The binder covers a surface of Haemophilus paracuniculus chorismate lyase built mostly from strands and neighbouring loops, where prolines and other nonpolar side chains lie among charged ones. It is a nanobody, numbered sequentially along its chain, as is the target. All structures and binding effects here are model predictions, and experiments might show something different.

Target sequence: MIKLTDLDRFRAILQAPQNAHLNLPTNIAEWVDHQGSLTQKLLQVCGDLKVKISREEWVEISENPTACWLREVVLQCGNQNWVFAQTWIPKPTVENVAQSVLTLGDQPIGLWLFAQNPQRVDFQYGQDAETGLFYRHSHYLLHNYPLEIRELFLPDFTFKKD

Starting nanobody: QVQLVESGGGLVQPGGSLRLSCAASRSIRSFVLIGWYRQAPGKERESVASHFRGESPDYADSVKGRFTISRDNAKNTVYLQMNSLKPEDTAVYYCTTRRGILGRLSWGQGTQVTVSS

Predicted complex (target, then binder):
């Protein structure tokens, strides 16, 4: 079970600026620099992928004219915590093209999202200097409305899985 | 690490027009927020115009109907069209952007606009 102090640490890592200059071994790059659905890639190596919601709420972001729906989850394979993920969906995006995410429950949001062929318009990744954990930031347009996904690979995840 | 360079400022008579330009160092196609701020001498910086992707532009009350924010994605340029200028519009104007929903605004160096007879 993930403790509250672990969640705060993971949140802090995902807020940090990305590292623009990483030399990644091939096995790590296949995951961290993946251009497709991470959820679909995880399902290829985990037959028992589960979503554990840690936070779902409206969040006001200073300097933004609108609130965001934050969906924050841990993706688990068996008893292992593999990915900590945040999906940030501005109110206009929710209201116009993504209202069903408010009632998504424990279904993987990546499966819902990628079924709609979103356009990835920016992508960056990094490695936290203190923990060594890798993370990625993906910026999408869904029917011209923005959303953002941030994903942190957790210590139980191994990049050498086939 | 977006670099922004403003241009188009200068001296103009009351009632005149200027178009400010803001050249970005990378593609602005995906930018979530574009905006303009201004700072007059002895005053705090204030938002003049902003455009959150997917919404209508938002303007300060003092400039509504006179100023228009726009963008040209092919030229990686953000614009502020300023019409019916008043002496009160005299300020340094700053272009701002943010690529994502989260994070800090990127700022240009500013361009001076002076409205005086």

Each variant changes the current lead, which at first is the starting nanobody, and is compared with it.

## Variant 1

What happens when G54E puts a glutamate into CDR2?

Result: Computed binding goes down sharply. The binder's G54 only grazes target Y145, and with glutamate there the complex cannot be modelled reliably. The position may lack room for a side chain or need glycine's backbone flexibility.

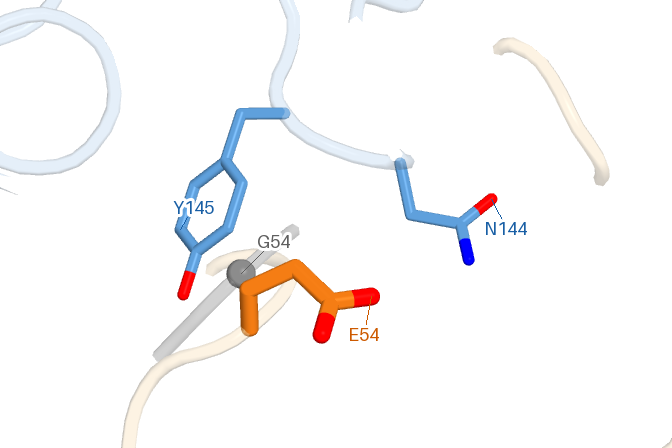
G54E beside target N144 and Y145, with the old side chain gray, the new one orange and target residues blue. Throughout, dashed lines are the polar contacts of just the one model drawn; the text counts only contacts that most of the models share.

## Variant 2

How does G100S, in CDR3, affect the design?

Result: Computed binding stays about level, so the lead is unchanged. Serine brushes target H139 and E148 as lightly as glycine does. Elsewhere, the binder's G54 gains a backbone hydrogen bond to target Y145 while its R98 loses a bond to target N64, so gains and losses may cancel.

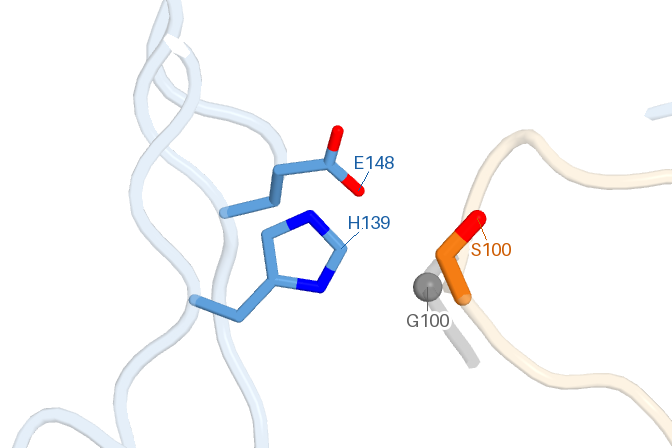
G100S with target H139 and E148.

## Variant 3

What does L102E, an acid in place of a CDR3 leucine, do?

Result: The variant is expected to bind about as well as the lead and is not kept. Leucine rests against target I61, W88 and R150. Glutamate still meets I61 and W88 and adds hydrogen bonds to target S62 and, through its backbone, R150. These may offset the binder's lost hydrogen bonds from R98 and I101 to target N64.

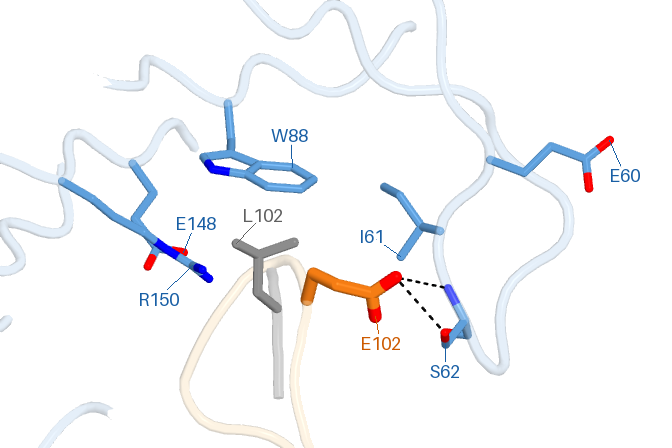
L102E among target I61, S62, W88 and R150.

## Variant 4

How do the neighbouring CDR3 changes R99Q/G100M fare?

Result: The pair is predicted to diminish binding. The binder's R99 forms a salt bridge with target D122, which neutral glutamine replaces with a hydrogen bond, adding a backbone bond to target H139. Methionine leans on target H139 and E148, which glycine hardly reaches. Losing the charge pair is a plausible cost, but the two changes cannot be judged separately.

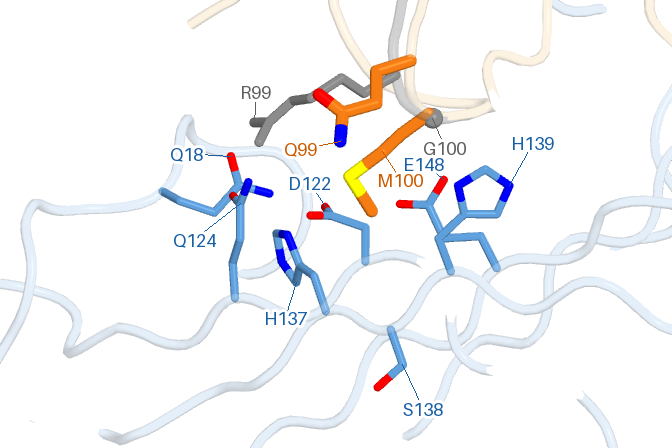
R99Q/G100M near target D122, H139 and E148.

## Variant 5

What follows from F52R, which swaps a CDR2 ring for a positive charge?

Result: Computed binding goes down. Phenylalanine lies against target P65, T66 and P90, whereas arginine keeps only P65. A flat nonpolar ring probably covers this proline-rich patch better than a flexible charged chain, which gains no salt bridge here.

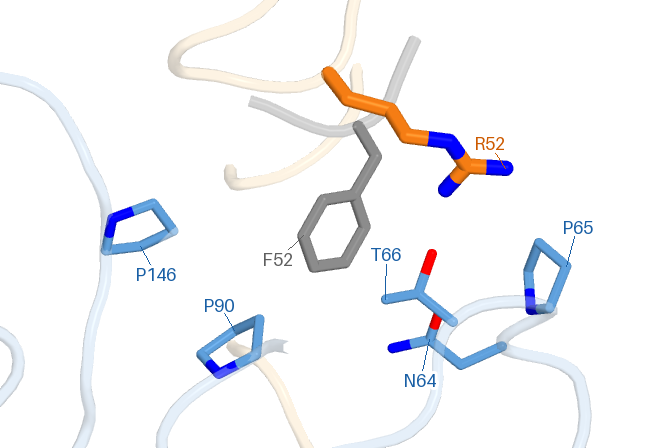
F52R with target P65, T66 and P90.

## Variant 6

What is the effect of shortening a CDR2 side chain with R53T?

Result: R53T is predicted to boost binding and joins the lead. Arginine touches target L141 and P146 and hydrogen-bonds to N144, while threonine retains only P146. Other binder residues make new contacts: S30 with target D122, L33 with target E63 and F52 with target N64. The smaller side chain may let the loops settle better, since its own contacts do not explain the gain.

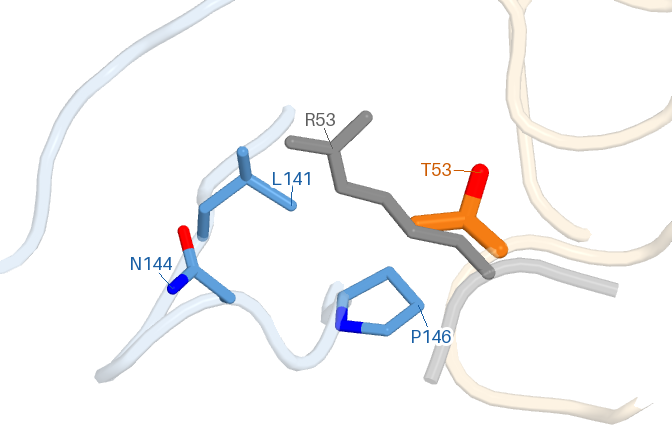
R53T beside target L141, N144 and P146.

## Variant 7

How does the current lead respond to L102F, a larger nonpolar residue in CDR3?

Result: This variant is expected to be a weaker binder. Phenylalanine meets the same target residues as leucine: I61, W88 and R150. However, the binder's S30 and L33 lose their recently acquired contacts, suggesting that the ring nudges the nanobody out of position without finding new partners itself.

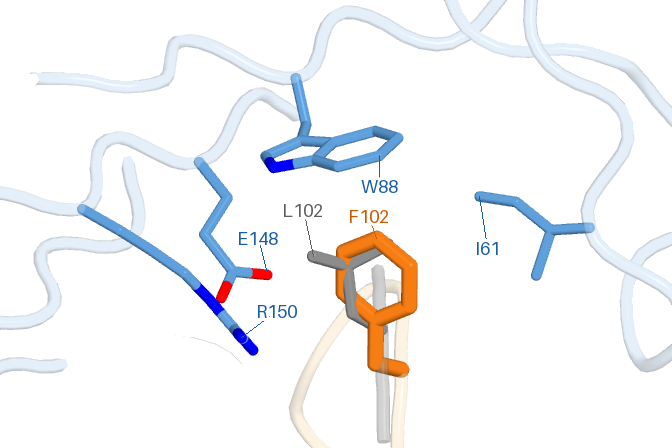
L102F with target I61, W88 and R150.

## Variant 8

What comes of V32Y, which places an aromatic ring in CDR1?

Result: Computed binding goes up, and V32Y is carried forward. In the lead, valine has no lasting contact with the target. Tyrosine reaches target P90 and P146, and the binder's I101 gains target W88, although its F52 gives up P90. Aromatic rings stack well against prolines, which likely accounts for the improvement.

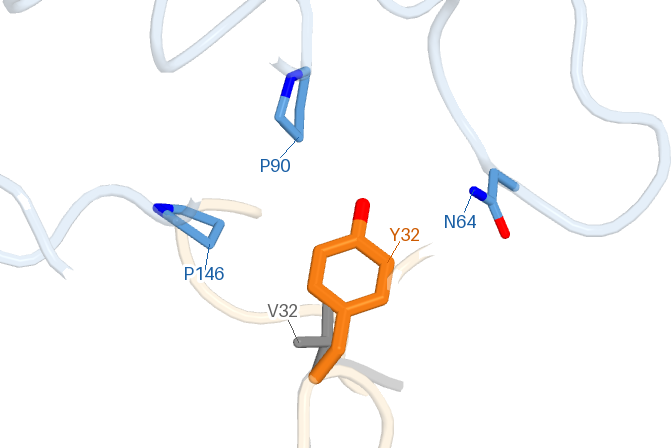
V32Y with target N64, P90 and P146.

## Variant 9

What happens with G54D/R104H, one change in CDR2 and one in CDR3?

Result: The pair is predicted to diminish binding severely, and no dependable bound arrangement emerges. In the lead, G54 skims target P92, Y145 and P146, while R104 makes no consistent contact. The resemblance to G54E points toward the acid at position 54, though R104H may contribute.

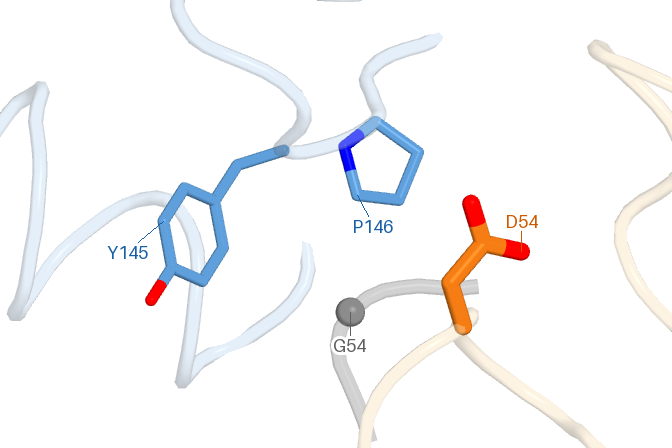
G54D overlaid on the lead's pose, near target Y145 and P146.

## Variant 10

How does F52E, a negative charge in CDR2, compare with the lead?

Result: It is expected to be a much weaker binder. Glutamate keeps phenylalanine's contacts with target N64 and P65 and even hydrogen-bonds to T66, while the binder's R99 loses its hydrogen bond to target Q124. Those contacts hardly explain so large a drop. Taken with F52R, it suggests that either charge is a poor substitute for the ring.

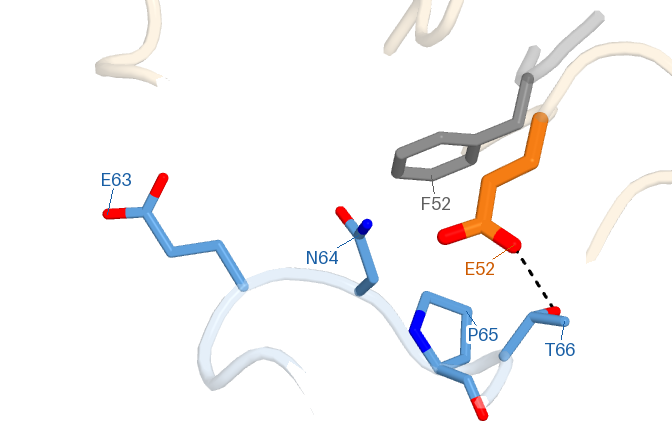
F52E with target N64, P65 and T66.

## Variant 11

What do G100S/L102E do together in CDR3?

Result: Computed binding is essentially unchanged, and the lead stays. The nanobody shifts on the target. Serine sits at the fringe of target E148 and R150, while glutamate keeps leucine's contact with target W88, loses I61 and forms a salt bridge with R150. That bridge and a new hydrogen bond from binder Y32 to target E148 may balance the contacts lost at target N64.

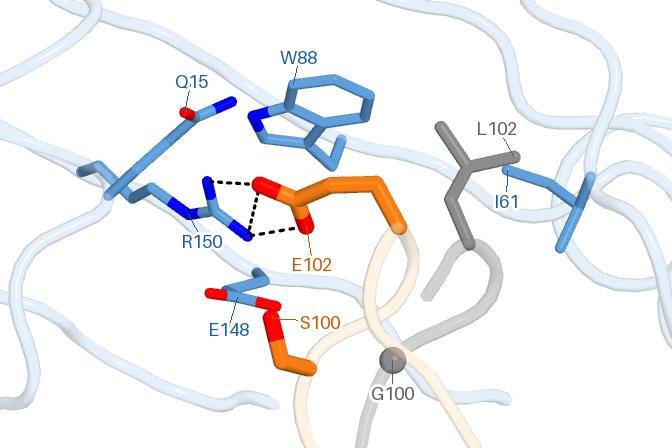
G100S/L102E near target W88, E148 and R150, with the earlier binder overlaid on the new pose.

## Variant 12

What does L102E do alone, now that the lead carries R53T/V32Y?

Result: This time computed binding goes down. As in variant 3, glutamate touches target I61 and W88 and hydrogen-bonds to S62, with no salt bridge to R150, and binder R98 and I101 again lose their bonds to target N64. The similar contacts leave the different outcome unexplained, but a change that is neutral in one design can evidently be costly in another.

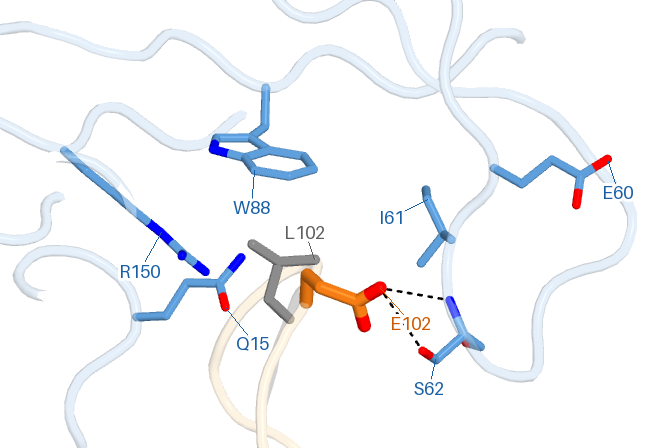
L102E with target I61, S62, W88 and R150.

## Variant 13

How do T53S/R99V, which trim side chains in CDR2 and CDR3, fare?

Result: The variant is expected to be a weaker binder. Serine preserves threonine's contact with target P146. Valine touches target D122 and keeps the backbone bond to H139, but cannot reproduce arginine's salt bridge to D122 or hydrogen bond to Q124. R99V is therefore the likelier cause, although it is not tested alone.

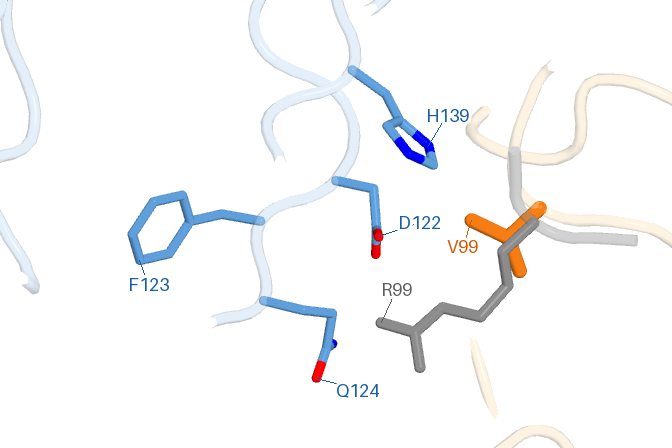
R99V beside target D122, Q124 and H139.

## Variant 14

What is the effect of G100S alone on the current lead?

Result: Here it is predicted to diminish binding. Serine hydrogen-bonds to target E148 and R150, where glycine has only glancing contact with H139 and E148. Meanwhile, binder R99 loses its bonds to target Q124 and H139, and binder I101 loses target W88. In this design, the new bonds seem to come at the neighbours' expense.

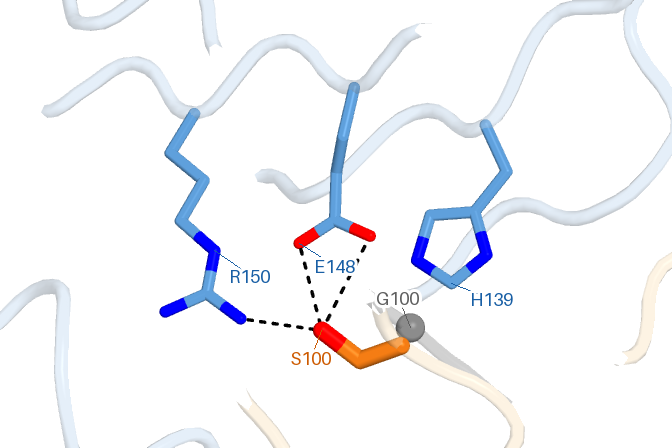
G100S with target H139, E148 and R150.

## Variant 15

What follows from I28V/R29L, two adjacent changes in CDR1?

Result: The pair is expected to make a stronger binder, and both changes enter the lead. Neither isoleucine nor valine at position 28 engages the target consistently. At position 29, arginine's hydrogen bond to target Q119 gives way to leucine nestling against target V121 and L141. Covering this nonpolar patch is the probable benefit, though R29L is not isolated.

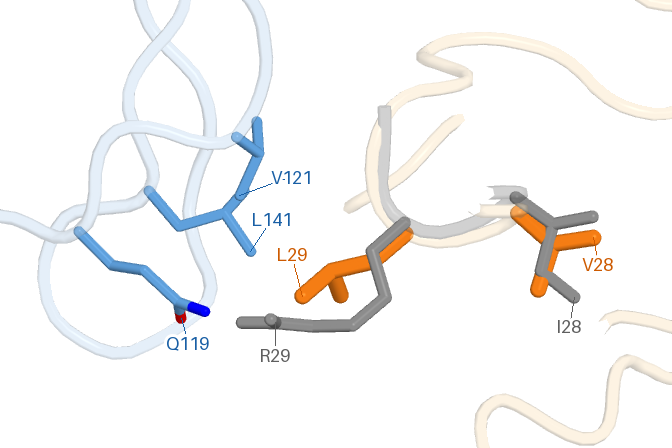
I28V/R29L near target Q119, V121 and L141.

## Variant 16

What does I101L, which moves a side-chain branch in CDR3, do?

Result: Computed binding holds roughly steady, so isoleucine stays. Both residues make backbone hydrogen bonds to target N64 and E148 and lie against W88 and P90, with leucine touching E148 in place of L147. A few contacts elsewhere lapse, but the site appears to accept either shape.

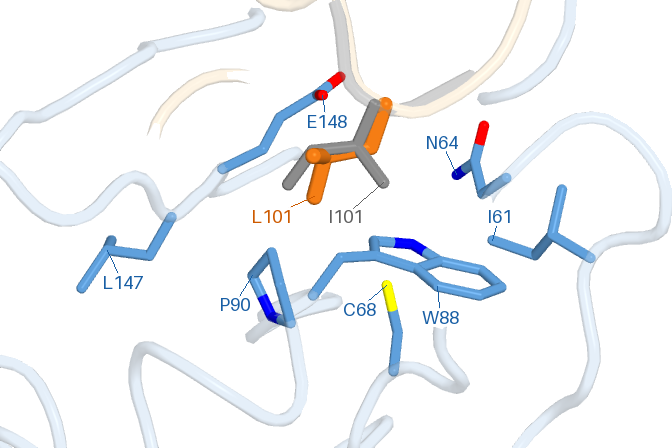
I101L among target N64, W88, P90, L147 and E148.

## The overall best design

The best design carries I28V/R29L/V32Y/R53T. It is predicted to bind far more strongly than the starting nanobody, with a confidently modelled interface.

Final nanobody: QVQLVESGGGLVQPGGSLRLSCAASRSVLSFYLIGWYRQAPGKERESVASHFTGESPDYADSVKGRFTISRDNAKNTVYLQMNSLKPEDTAVYYCTTRRGILGRLSWGQGTQVTVSS

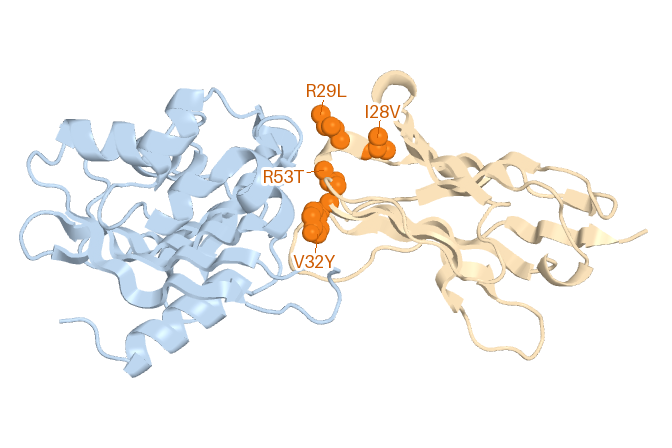
The final complex, with the target pale blue, the binder pale orange and side chains that differ from the start shown as orange spheres.

## What the predictions favor for this target

The predictions favor nonpolar cover for the target's prolines and hydrophobic patches. Binder Y32 supplies a ring for target P90 and P146, and binder F52 another for target N64 and P65. A compact threonine at binder position 53 suits target P146, and leucine at position 29 appears to suit target V121 and L141. Around target W88, they favor branched aliphatic side chains: isoleucine or leucine at binder position 101, and leucine at 102.

Polar contacts complete the modelled interface. Binder R99 pairs with target D122 and hydrogen-bonds to Q124, and both variants that replace it fare worse. In the final model, binder R26 also pairs with D122, while binder R98 and the I101 backbone bond to target N64.

On the binder, the predictions argue against a charge at position 52, an acid in place of G54 and phenylalanine at 102. They also favor keeping G100 and L102 over polar replacements, whose extra hydrogen bonds never raise computed binding and come with lost contacts nearby.